Antibody Fv designs against a cyanobacterial thioredoxin-like fold protein

The target was a thioredoxin-like fold domain-containing protein from Cyanophyceae.

Target sequence: MDTLNIEIIGLNTESRRLLENNVCTAVAKLGVPAKVNCNSDLGEINRRRLRCTPALIVNGQIICQGKILASKQIQSLLLESIG

Starting Fv, numbered sequentially along each chain: VH: EVQLVQSGPELKKPGASVKVSCKASGYTFTNSVINWVRQAPGQGLEWMGWILIVTGKLTYADDFKGRFVFSLDTSVSTAYLQISSLKAEDTAVYYCERRPRSSNWGQGTLVTVSS VL: DIQVTQSPSSLSASVGDRVTITCITSTDVITILNWYQQKPGKVPKLLISGASNLQPGVPSRFSGSGSGTDFTLTISSLQPEDVATYYCLQSWSLQSTFGQGTKVEIK

Predicted starting complex, target first:
Amino acid sequence: MDTLNIEIIGLNTESRRLLENNVCTAVAKLGVPAKVNCNSDLGEINRRRLRCTPALIVNGQIICQGKILASKQIQSLLLESIG
Amino acid sequence: EVQLVQSGPELKKPGASVKVSCKASGYTFTNSVINWVRQAPGQGLEWMGWILIVTGKLTYADDFKGRFVFSLDTSVSTAYLQISSLKAEDTAVYYCERRPRSSNWGQGTLVTVSS
Amino acid sequence: DIQVTQSPSSLSASVGDRVTITCITSTDVITILNWYQQKPGKVPKLLISGASNLQPGVPSRFSGSGSGTDFTLTISSLQPEDVATYYCLQSWSLQSTFGQGTKVEIK
């Protein structure tokens, strides 16, 4: 199974840390191989034209911006990115 | 070429059981999710649930909790749907669908339940 | 439970007409909504994933739009081979729900 590339982009706020925790929980509950990287670089926010942060990016696609998704919702998003 | 080949049509009496197979080829079976979808004659598509092949983790739609069981035999790249205690309203075509990288459908398996 | 209301349930249009089919979900599904086509006597086929991502081999007259709760499939110029039933599918929160389908016919 190909490793999911998961990026969480946003300033190091409580909101971003909560999303990060929920992402890690979702990966663990699904049991899928994944790399999770957090990035606070303002250049990344501008280069990717993000409208809101924190942003969740899976395999290069912006999945969600400005929302703190629950673990179960993130699992659904990850299932759409497998393969 | 990606293919999902399902077992042939079944004619059953109420109360019997049936096991539909869905054999995958042309891709890495463990890199996928298998959805099961039902279509009663003349009706729309009904999502029954999914199974994540690499772990066996699964979910059933609420209406399919109970008599419907998904299973796998990864040694032969095959997913199964078993339906127990068959009822006349279980008469339908049952599809397997491979997701999410691409969407590939089996040809469907007609299960007919009549007395 | 997330409900999906698809409209219309059926429509007739002439070749060349613009056809619009809508799906409304009972909760915000962001863009986790797919569109499927099922021609008479055939297995379903994925047309659009993630609300707007056209699948390889699907004609460019098909497009999808929307996010949140309101989603639209558009056929910009209906062709005879587009006679089919179209379904949306939401897959939010580990559960999926098909819309009831829209049967498209040629006048």

All structures and effects of substitutions described here were inferred from computer predictions, and none was measured.

Round 1. With heavy-chain p.Lys57Trp, predicted affinity decreased sharply from that of the starting design, which remained the incumbent. In CDR-H2, the lysine had rested against the target's helical residues Lys29 and Leu30. The tryptophan variant could not be placed reliably on the target, perhaps because a rigid double ring needs more room than this spot offers.

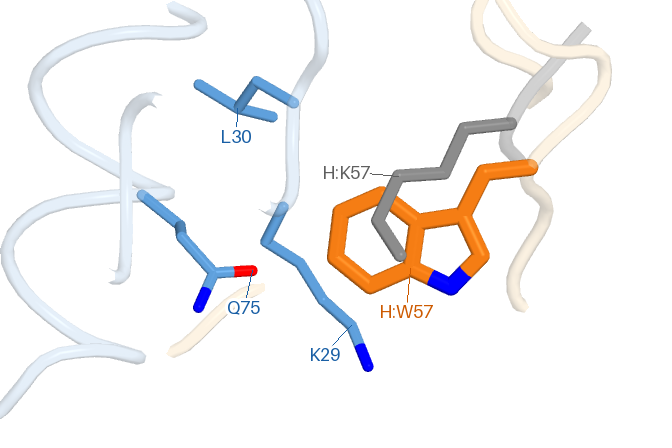
Heavy-chain p.Lys57Trp near target Lys29, Leu30 and Gln75, with the old side chain gray, the new one orange and target residues blue. In every panel, a dashed line is a polar contact in that particular model; the description keeps to bonds found in a majority of the models.

Round 2. Heavy-chain p.Leu52Met together with light-chain p.Ile32Arg scored far below the incumbent. The leucine, in CDR-H2, had touched target Leu79, and the isoleucine, in CDR-L1, had touched target Leu77. No dependable complex emerged. Either a more flexible side chain or a new charge could have disturbed these hydrophobic contacts, but their effects could not be separated.

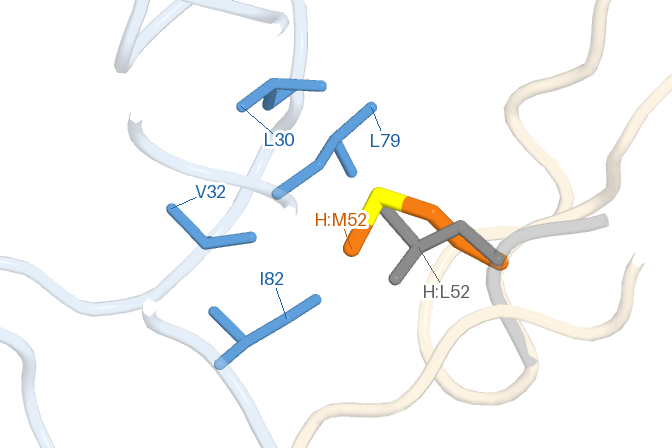
Heavy-chain p.Leu52Met with target Leu30, Val32, Leu79 and Ile82.

Round 3. The pair of heavy-chain p.Arg101Trp and light-chain p.Leu94Val was predicted to bind much more weakly. The CDR-H3 arginine had only grazed target Ile82 and Gly83. The CDR-L3 leucine had lain against target Lys72 and Gln75, with its backbone hydrogen-bonded to target Ser76. The variant's position was uncertain, and neither substitution could be blamed individually.

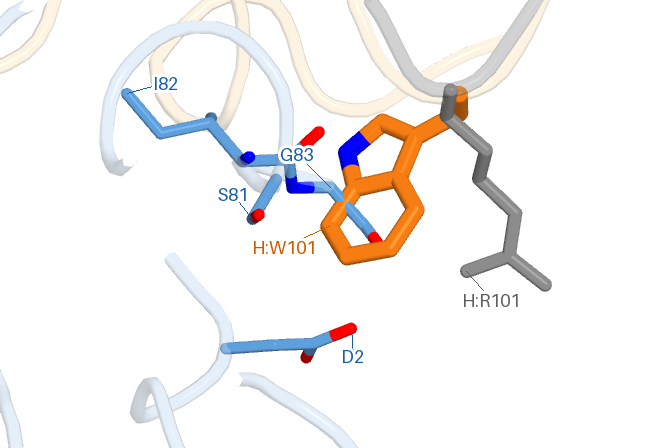
Heavy-chain p.Arg101Trp, laid onto the earlier design's pose, with target Asp2, Ser81, Ile82 and Gly83.

Round 4. Computed binding went down steeply with heavy-chain p.Leu52Val alone. The leucine's contact with target Leu79 gave way to a model with no trustworthy binding arrangement. Valine is also hydrophobic, but it is shorter and branches closer to the backbone, which suggested that reach and shape mattered here.

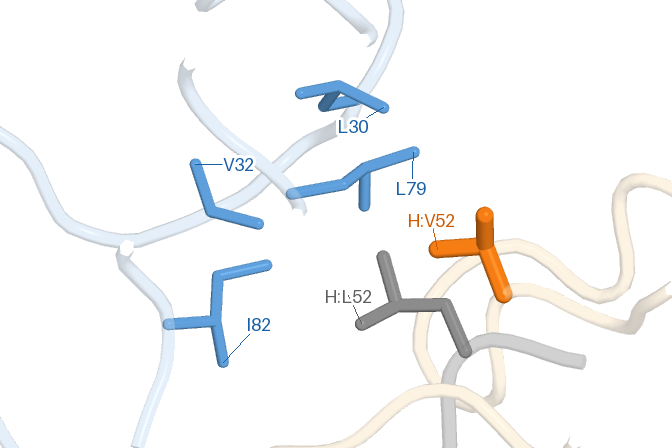
Heavy-chain p.Leu52Val with target Leu30, Val32, Leu79 and Ile82.

Round 5. Heavy-chain p.Lys57Ile scored about level with the incumbent and was not carried forward. Isoleucine kept the contact with target Leu30 but lost the one with target Lys29, while heavy-chain Thr55 gained a hydrogen bond to the backbone of target Leu30. The lysine's charge therefore seemed dispensable, and the earlier tryptophan result more likely reflected bulk.

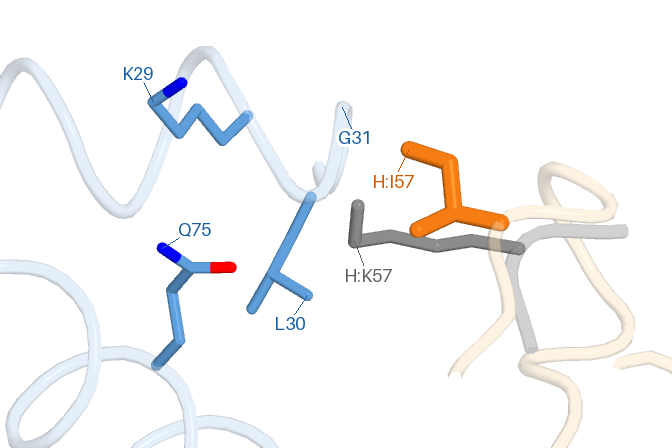
Heavy-chain p.Lys57Ile with target Lys29, Leu30, Gly31 and Gln75.

Round 6. The heavy-chain p.Leu52Glu variant was expected to be a far weaker binder. It had no convincing pose in which to trace new contacts. A carboxylate is costly to remove from water and would probably gain little beside target Leu79, the leucine's former partner. Taken with the valine result, this pointed to a need for both hydrophobicity and sufficient length.

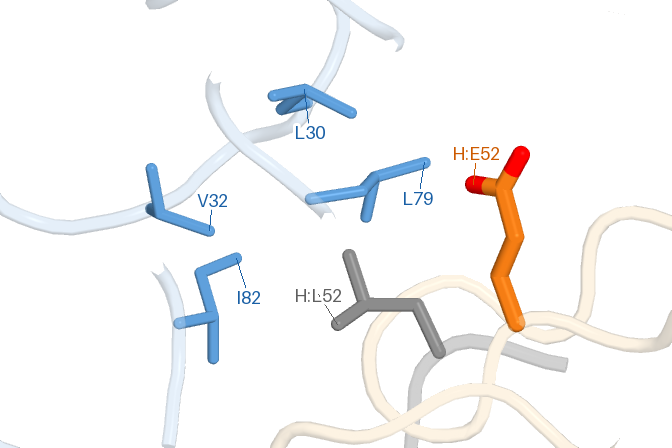
Heavy-chain p.Leu52Glu with target Leu30, Val32, Leu79 and Ile82.

Round 7. Heavy-chain p.Thr55Asp brought a large decrease in predicted affinity. This CDR-H2 threonine had sat against Gly31 in a target loop, and with aspartate the docking became unreliable. Glycine offers little but backbone, so a negative charge there may have faced carbonyl oxygens with nothing to compensate it.

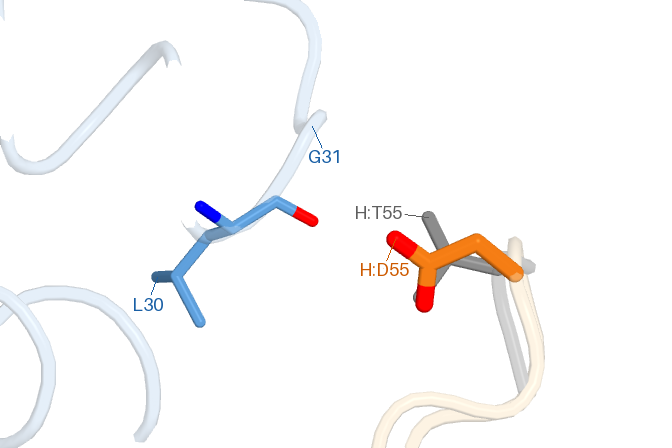
Heavy-chain p.Thr55Asp, laid onto the earlier design's pose, with target Leu30 and Gly31.

Round 8. Light-chain p.Ile32Met scored above the starting design and became the incumbent. Whereas isoleucine had lain against target Leu77, methionine also reached Ser76 and Glu80 on the same target helix. Its longer, flexible, uncharged side chain apparently fitted this surface well enough to outweigh the loss of a hydrogen bond from heavy-chain Asn31 to the backbone of target Met1.

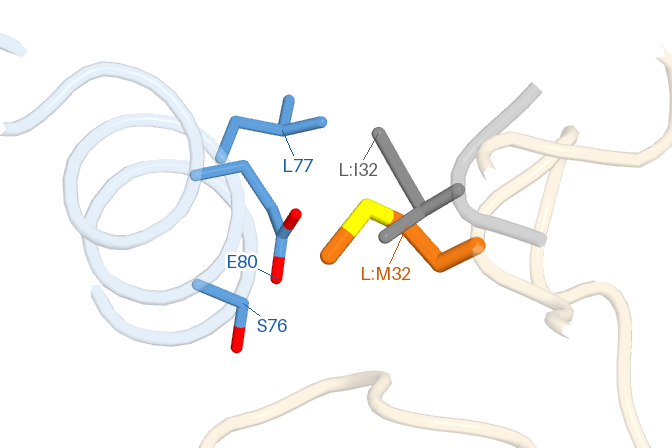
Light-chain p.Ile32Met with target Ser76, Leu77 and Glu80.

Round 9. With light-chain p.Leu94Arg added to the new incumbent, computed binding went down markedly. The leucine had fitted against target Lys72 and Gln75, but the arginine variant could not be located with confidence. Placing a positive charge beside the target's lysine was a plausible cause, as was losing leucine's compact nonpolar shape.

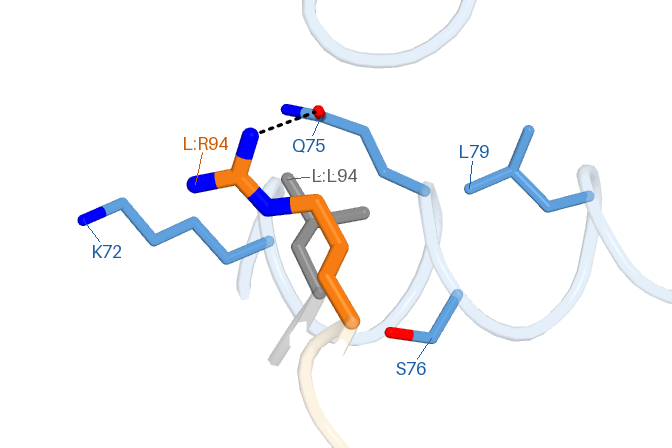
Light-chain p.Leu94Arg with target Lys72, Gln75, Ser76 and Leu79.

Round 10. Light-chain p.Leu94Gly was predicted to bind far more weakly than the incumbent. Again, no reliable complex was obtained. Glycine could in principle still make the backbone hydrogen bond to target Ser76, but it has no side chain to lay against target Lys72 and Gln75, and it may also have loosened CDR-L3.

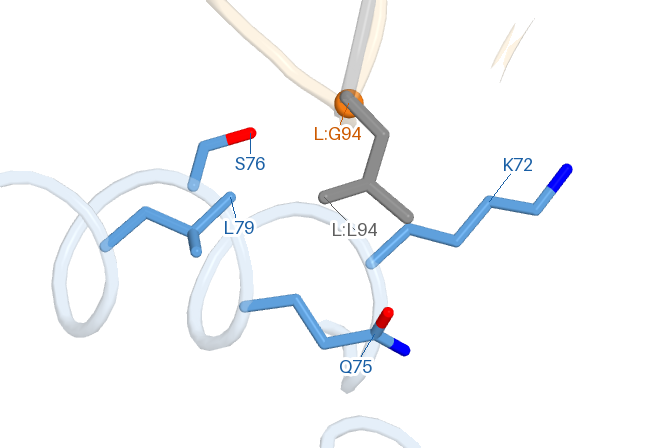
Light-chain p.Leu94Gly with target Lys72, Gln75, Ser76 and Leu79.

Round 11. Predicted affinity decreased greatly with light-chain p.Met32His. Histidine still touched target Leu77 and formed a hydrogen bond to target Glu80, but it gave up methionine's packing against target Ser76 and Glu80. Salt bridges also disappeared between heavy-chain Arg99 and target Glu80, and between light-chain Asp28 and target Lys67. The new hydrogen bond seemed a poor exchange, possibly because histidine competed with the arginine for the glutamate.

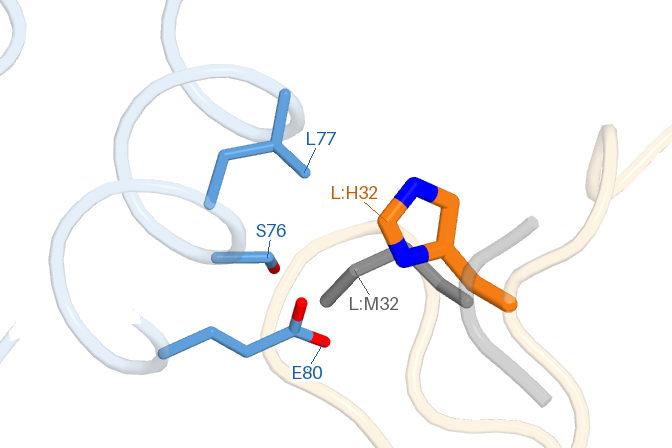
Light-chain p.Met32His with target Ser76, Leu77 and Glu80.

Round 12. Combining light-chain p.Ser91Asn and p.Leu94Tyr gave a design that scored below the incumbent. In CDR-L3, the serine had hardly reached target Ser76, whereas asparagine hydrogen-bonded to target Glu80. Tyrosine preserved the leucine's contacts with target Lys72 and Gln75 and the backbone bond to target Ser76. These contacts did not explain the decline, and neither substitution was tested alone.

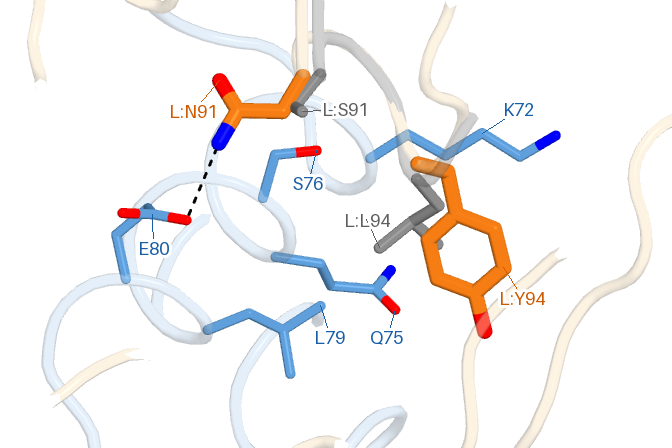
Light-chain p.Leu94Tyr and p.Ser91Asn with target Lys72, Gln75, Ser76, Leu79 and Glu80.

Round 13. Heavy-chain p.Arg99Tyr was expected to make a much weaker binder. The substitution removed the CDR-H3 arginine that had formed a salt bridge with target Glu80, and the resulting complex was too uncertain to interpret. A neutral aromatic ring cannot replace that charge pairing, although its different shape may also have mattered.

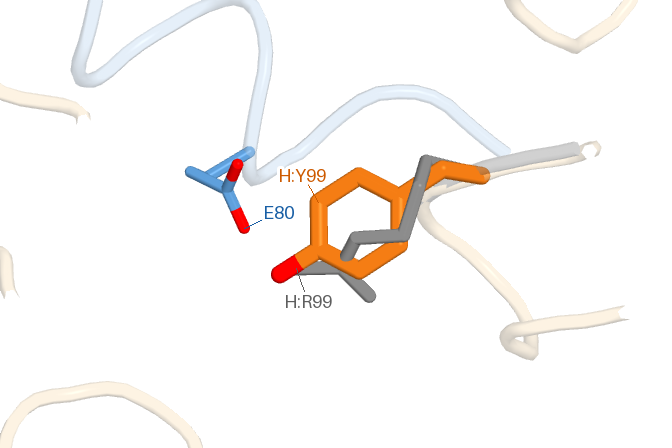
Heavy-chain p.Arg99Tyr, laid onto the earlier design's pose, with target Glu80.

Round 14. Light-chain p.Leu94Gln scored far below the incumbent. Glutamine touched and hydrogen-bonded to target Gln75 and kept the backbone bond to target Ser76, but it no longer lay against target Lys72. Heavy-chain Lys57 also lost contact with target Lys29. Leucine's nonpolar fit along this helix appeared to be worth more than an added polar bond.

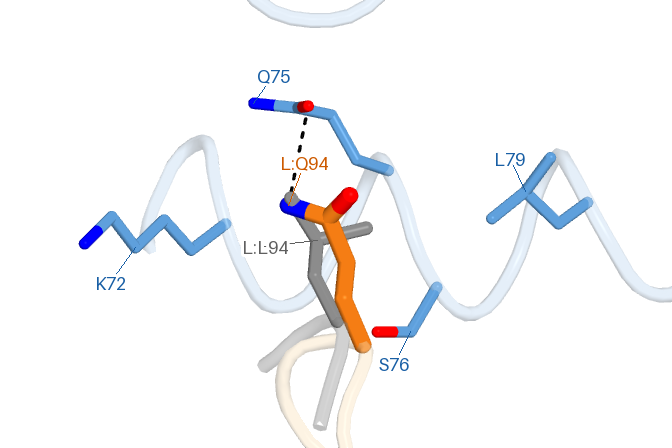
Light-chain p.Leu94Gln with target Lys72, Gln75, Ser76 and Leu79.

Round 15. Computed binding went up with heavy-chain p.Val54Tyr and light-chain p.Ile30Leu, and both entered the incumbent. In CDR-H2, tyrosine kept the valine's contact with target Met1 and added target Pro33, whose ring is a good partner for aromatic side chains. In CDR-L1, leucine kept the isoleucine's contact with target Lys67 and added target Leu69. Heavy-chain Asn31 also gained a hydrogen bond to the backbone of target Gly83. Broader nonpolar contact probably helped, but the gain could be assigned only to the pair.

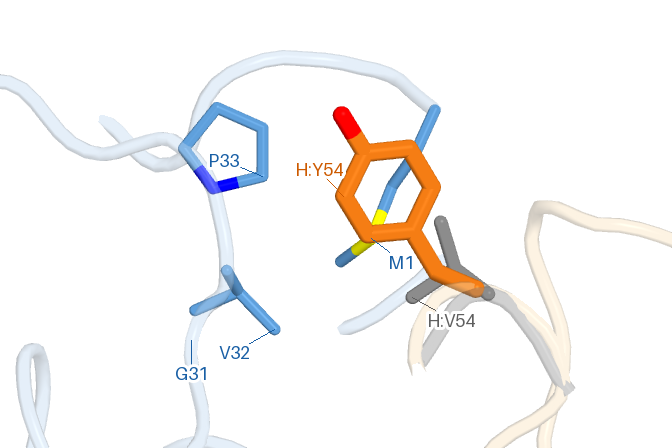
Heavy-chain p.Val54Tyr with target Met1, Gly31, Val32 and Pro33.

Round 16. Heavy-chain p.Tyr54Trp was predicted to bind much more weakly than that incumbent. Tryptophan kept target Met1 but left Pro33 for the target's Val32, Leu79 and Ile82, and hydrogen-bonded to the backbone of target Leu30. Light-chain Ser91 gained a backbone hydrogen bond to target Ser76. However, heavy-chain Thr55 lost target Gly31, heavy-chain Lys57 lost target Lys29, and heavy-chain Asn31 lost its bond to target Gly83. The larger ring seemed to win its contacts by displacing its neighbors.

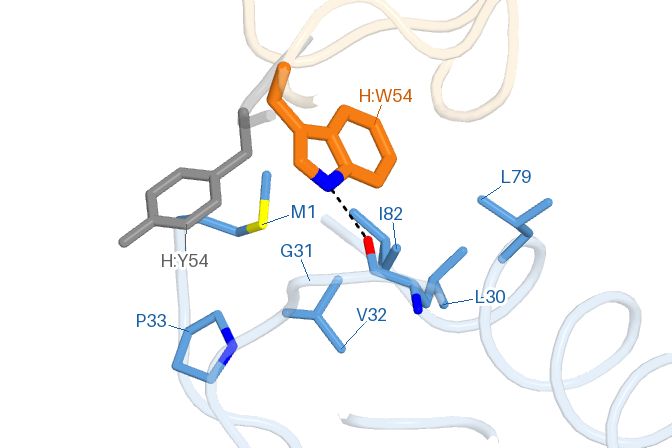
Heavy-chain p.Tyr54Trp with target Met1, Leu30, Gly31, Val32, Pro33, Leu79 and Ile82.

Round 17. Predicted affinity increased with heavy-chain p.Pro100Gly and light-chain p.Trp92Met, and both were kept. The CDR-H3 proline had pressed against target Glu80 and Ile82, whereas glycine only skimmed these and target Leu79. In CDR-L3, methionine retained the tryptophan's contact with target Gln73 but not with target Leu69. Heavy-chain Leu52 now reached target Leu30, and heavy-chain Asn31 exchanged its bond to target Gly83 for packing and a backbone hydrogen bond at target Asp2. Smaller, more flexible residues may have let the Fv settle more closely elsewhere, though their separate contributions were unknown.

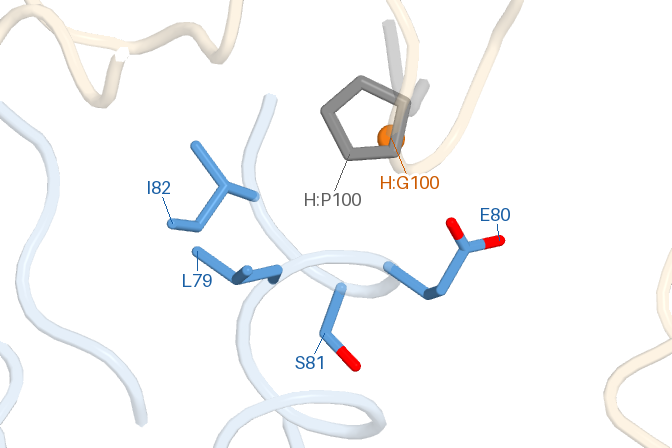
Heavy-chain p.Pro100Gly with target Leu79, Glu80, Ser81 and Ile82.

The round 17 design was the best overall, with a confidently modelled interface and far tighter predicted binding than the start. It carried heavy-chain p.Val54Tyr and p.Pro100Gly, and light-chain p.Ile30Leu, p.Ile32Met and p.Trp92Met.

Final Fv: VH: EVQLVQSGPELKKPGASVKVSCKASGYTFTNSVINWVRQAPGQGLEWMGWILIYTGKLTYADDFKGRFVFSLDTSVSTAYLQISSLKAEDTAVYYCERRGRSSNWGQGTLVTVSS VL: DIQVTQSPSSLSASVGDRVTITCITSTDVLTMLNWYQQKPGKVPKLLISGASNLQPGVPSRFSGSGSGTDFTLTISSLQPEDVATYYCLQSMSLQSTFGQGTKVEIK

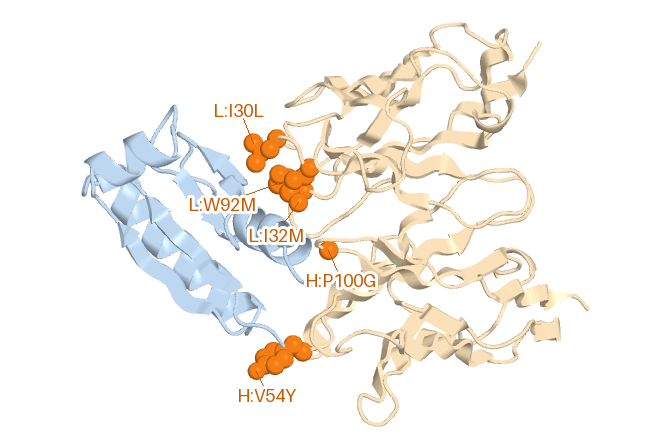
The whole final complex, with the target pale blue, the binder pale orange and side chains that differ from the start shown as orange spheres.

The predictions favored well-fitted nonpolar side chains along the target helix from Lys72 to Ser81. Light-chain Met32 covered target Ser76, Leu77 and Glu80, and light-chain Leu94 lay against target Lys72 and Gln75, with the CDR-L3 backbone bonded to target Ser76. Heavy-chain Trp50 and Leu52 met target Leu79, the leucine also reaching target Leu30 and Val32. As parts of paired substitutions, the predictions also favored heavy-chain Tyr54 against target Met1 and Pro33, light-chain Leu30 against target Lys67 and Leu69, and the smaller heavy-chain Gly100 and light-chain Met92.

Polar contacts completed the modelled interface: light-chain Asp28 with target Lys67, heavy-chain Asn31 with target Asp2, and the heavy-chain Arg101 backbone with those of target Glu80 and Ile82. Arginine was preferred to tyrosine at heavy-chain position 99, although its salt bridge was not among the final contacts.

The predictions disfavored tryptophan at heavy-chain positions 54 and 57, acidic residues at heavy-chain positions 52 and 55, and shortening heavy-chain Leu52 or stripping light-chain Leu94 to glycine. They also disfavored arginine or glutamine at light-chain position 94 and histidine at light-chain position 32, so a new hydrogen bond was not worth seeking at the expense of existing packing.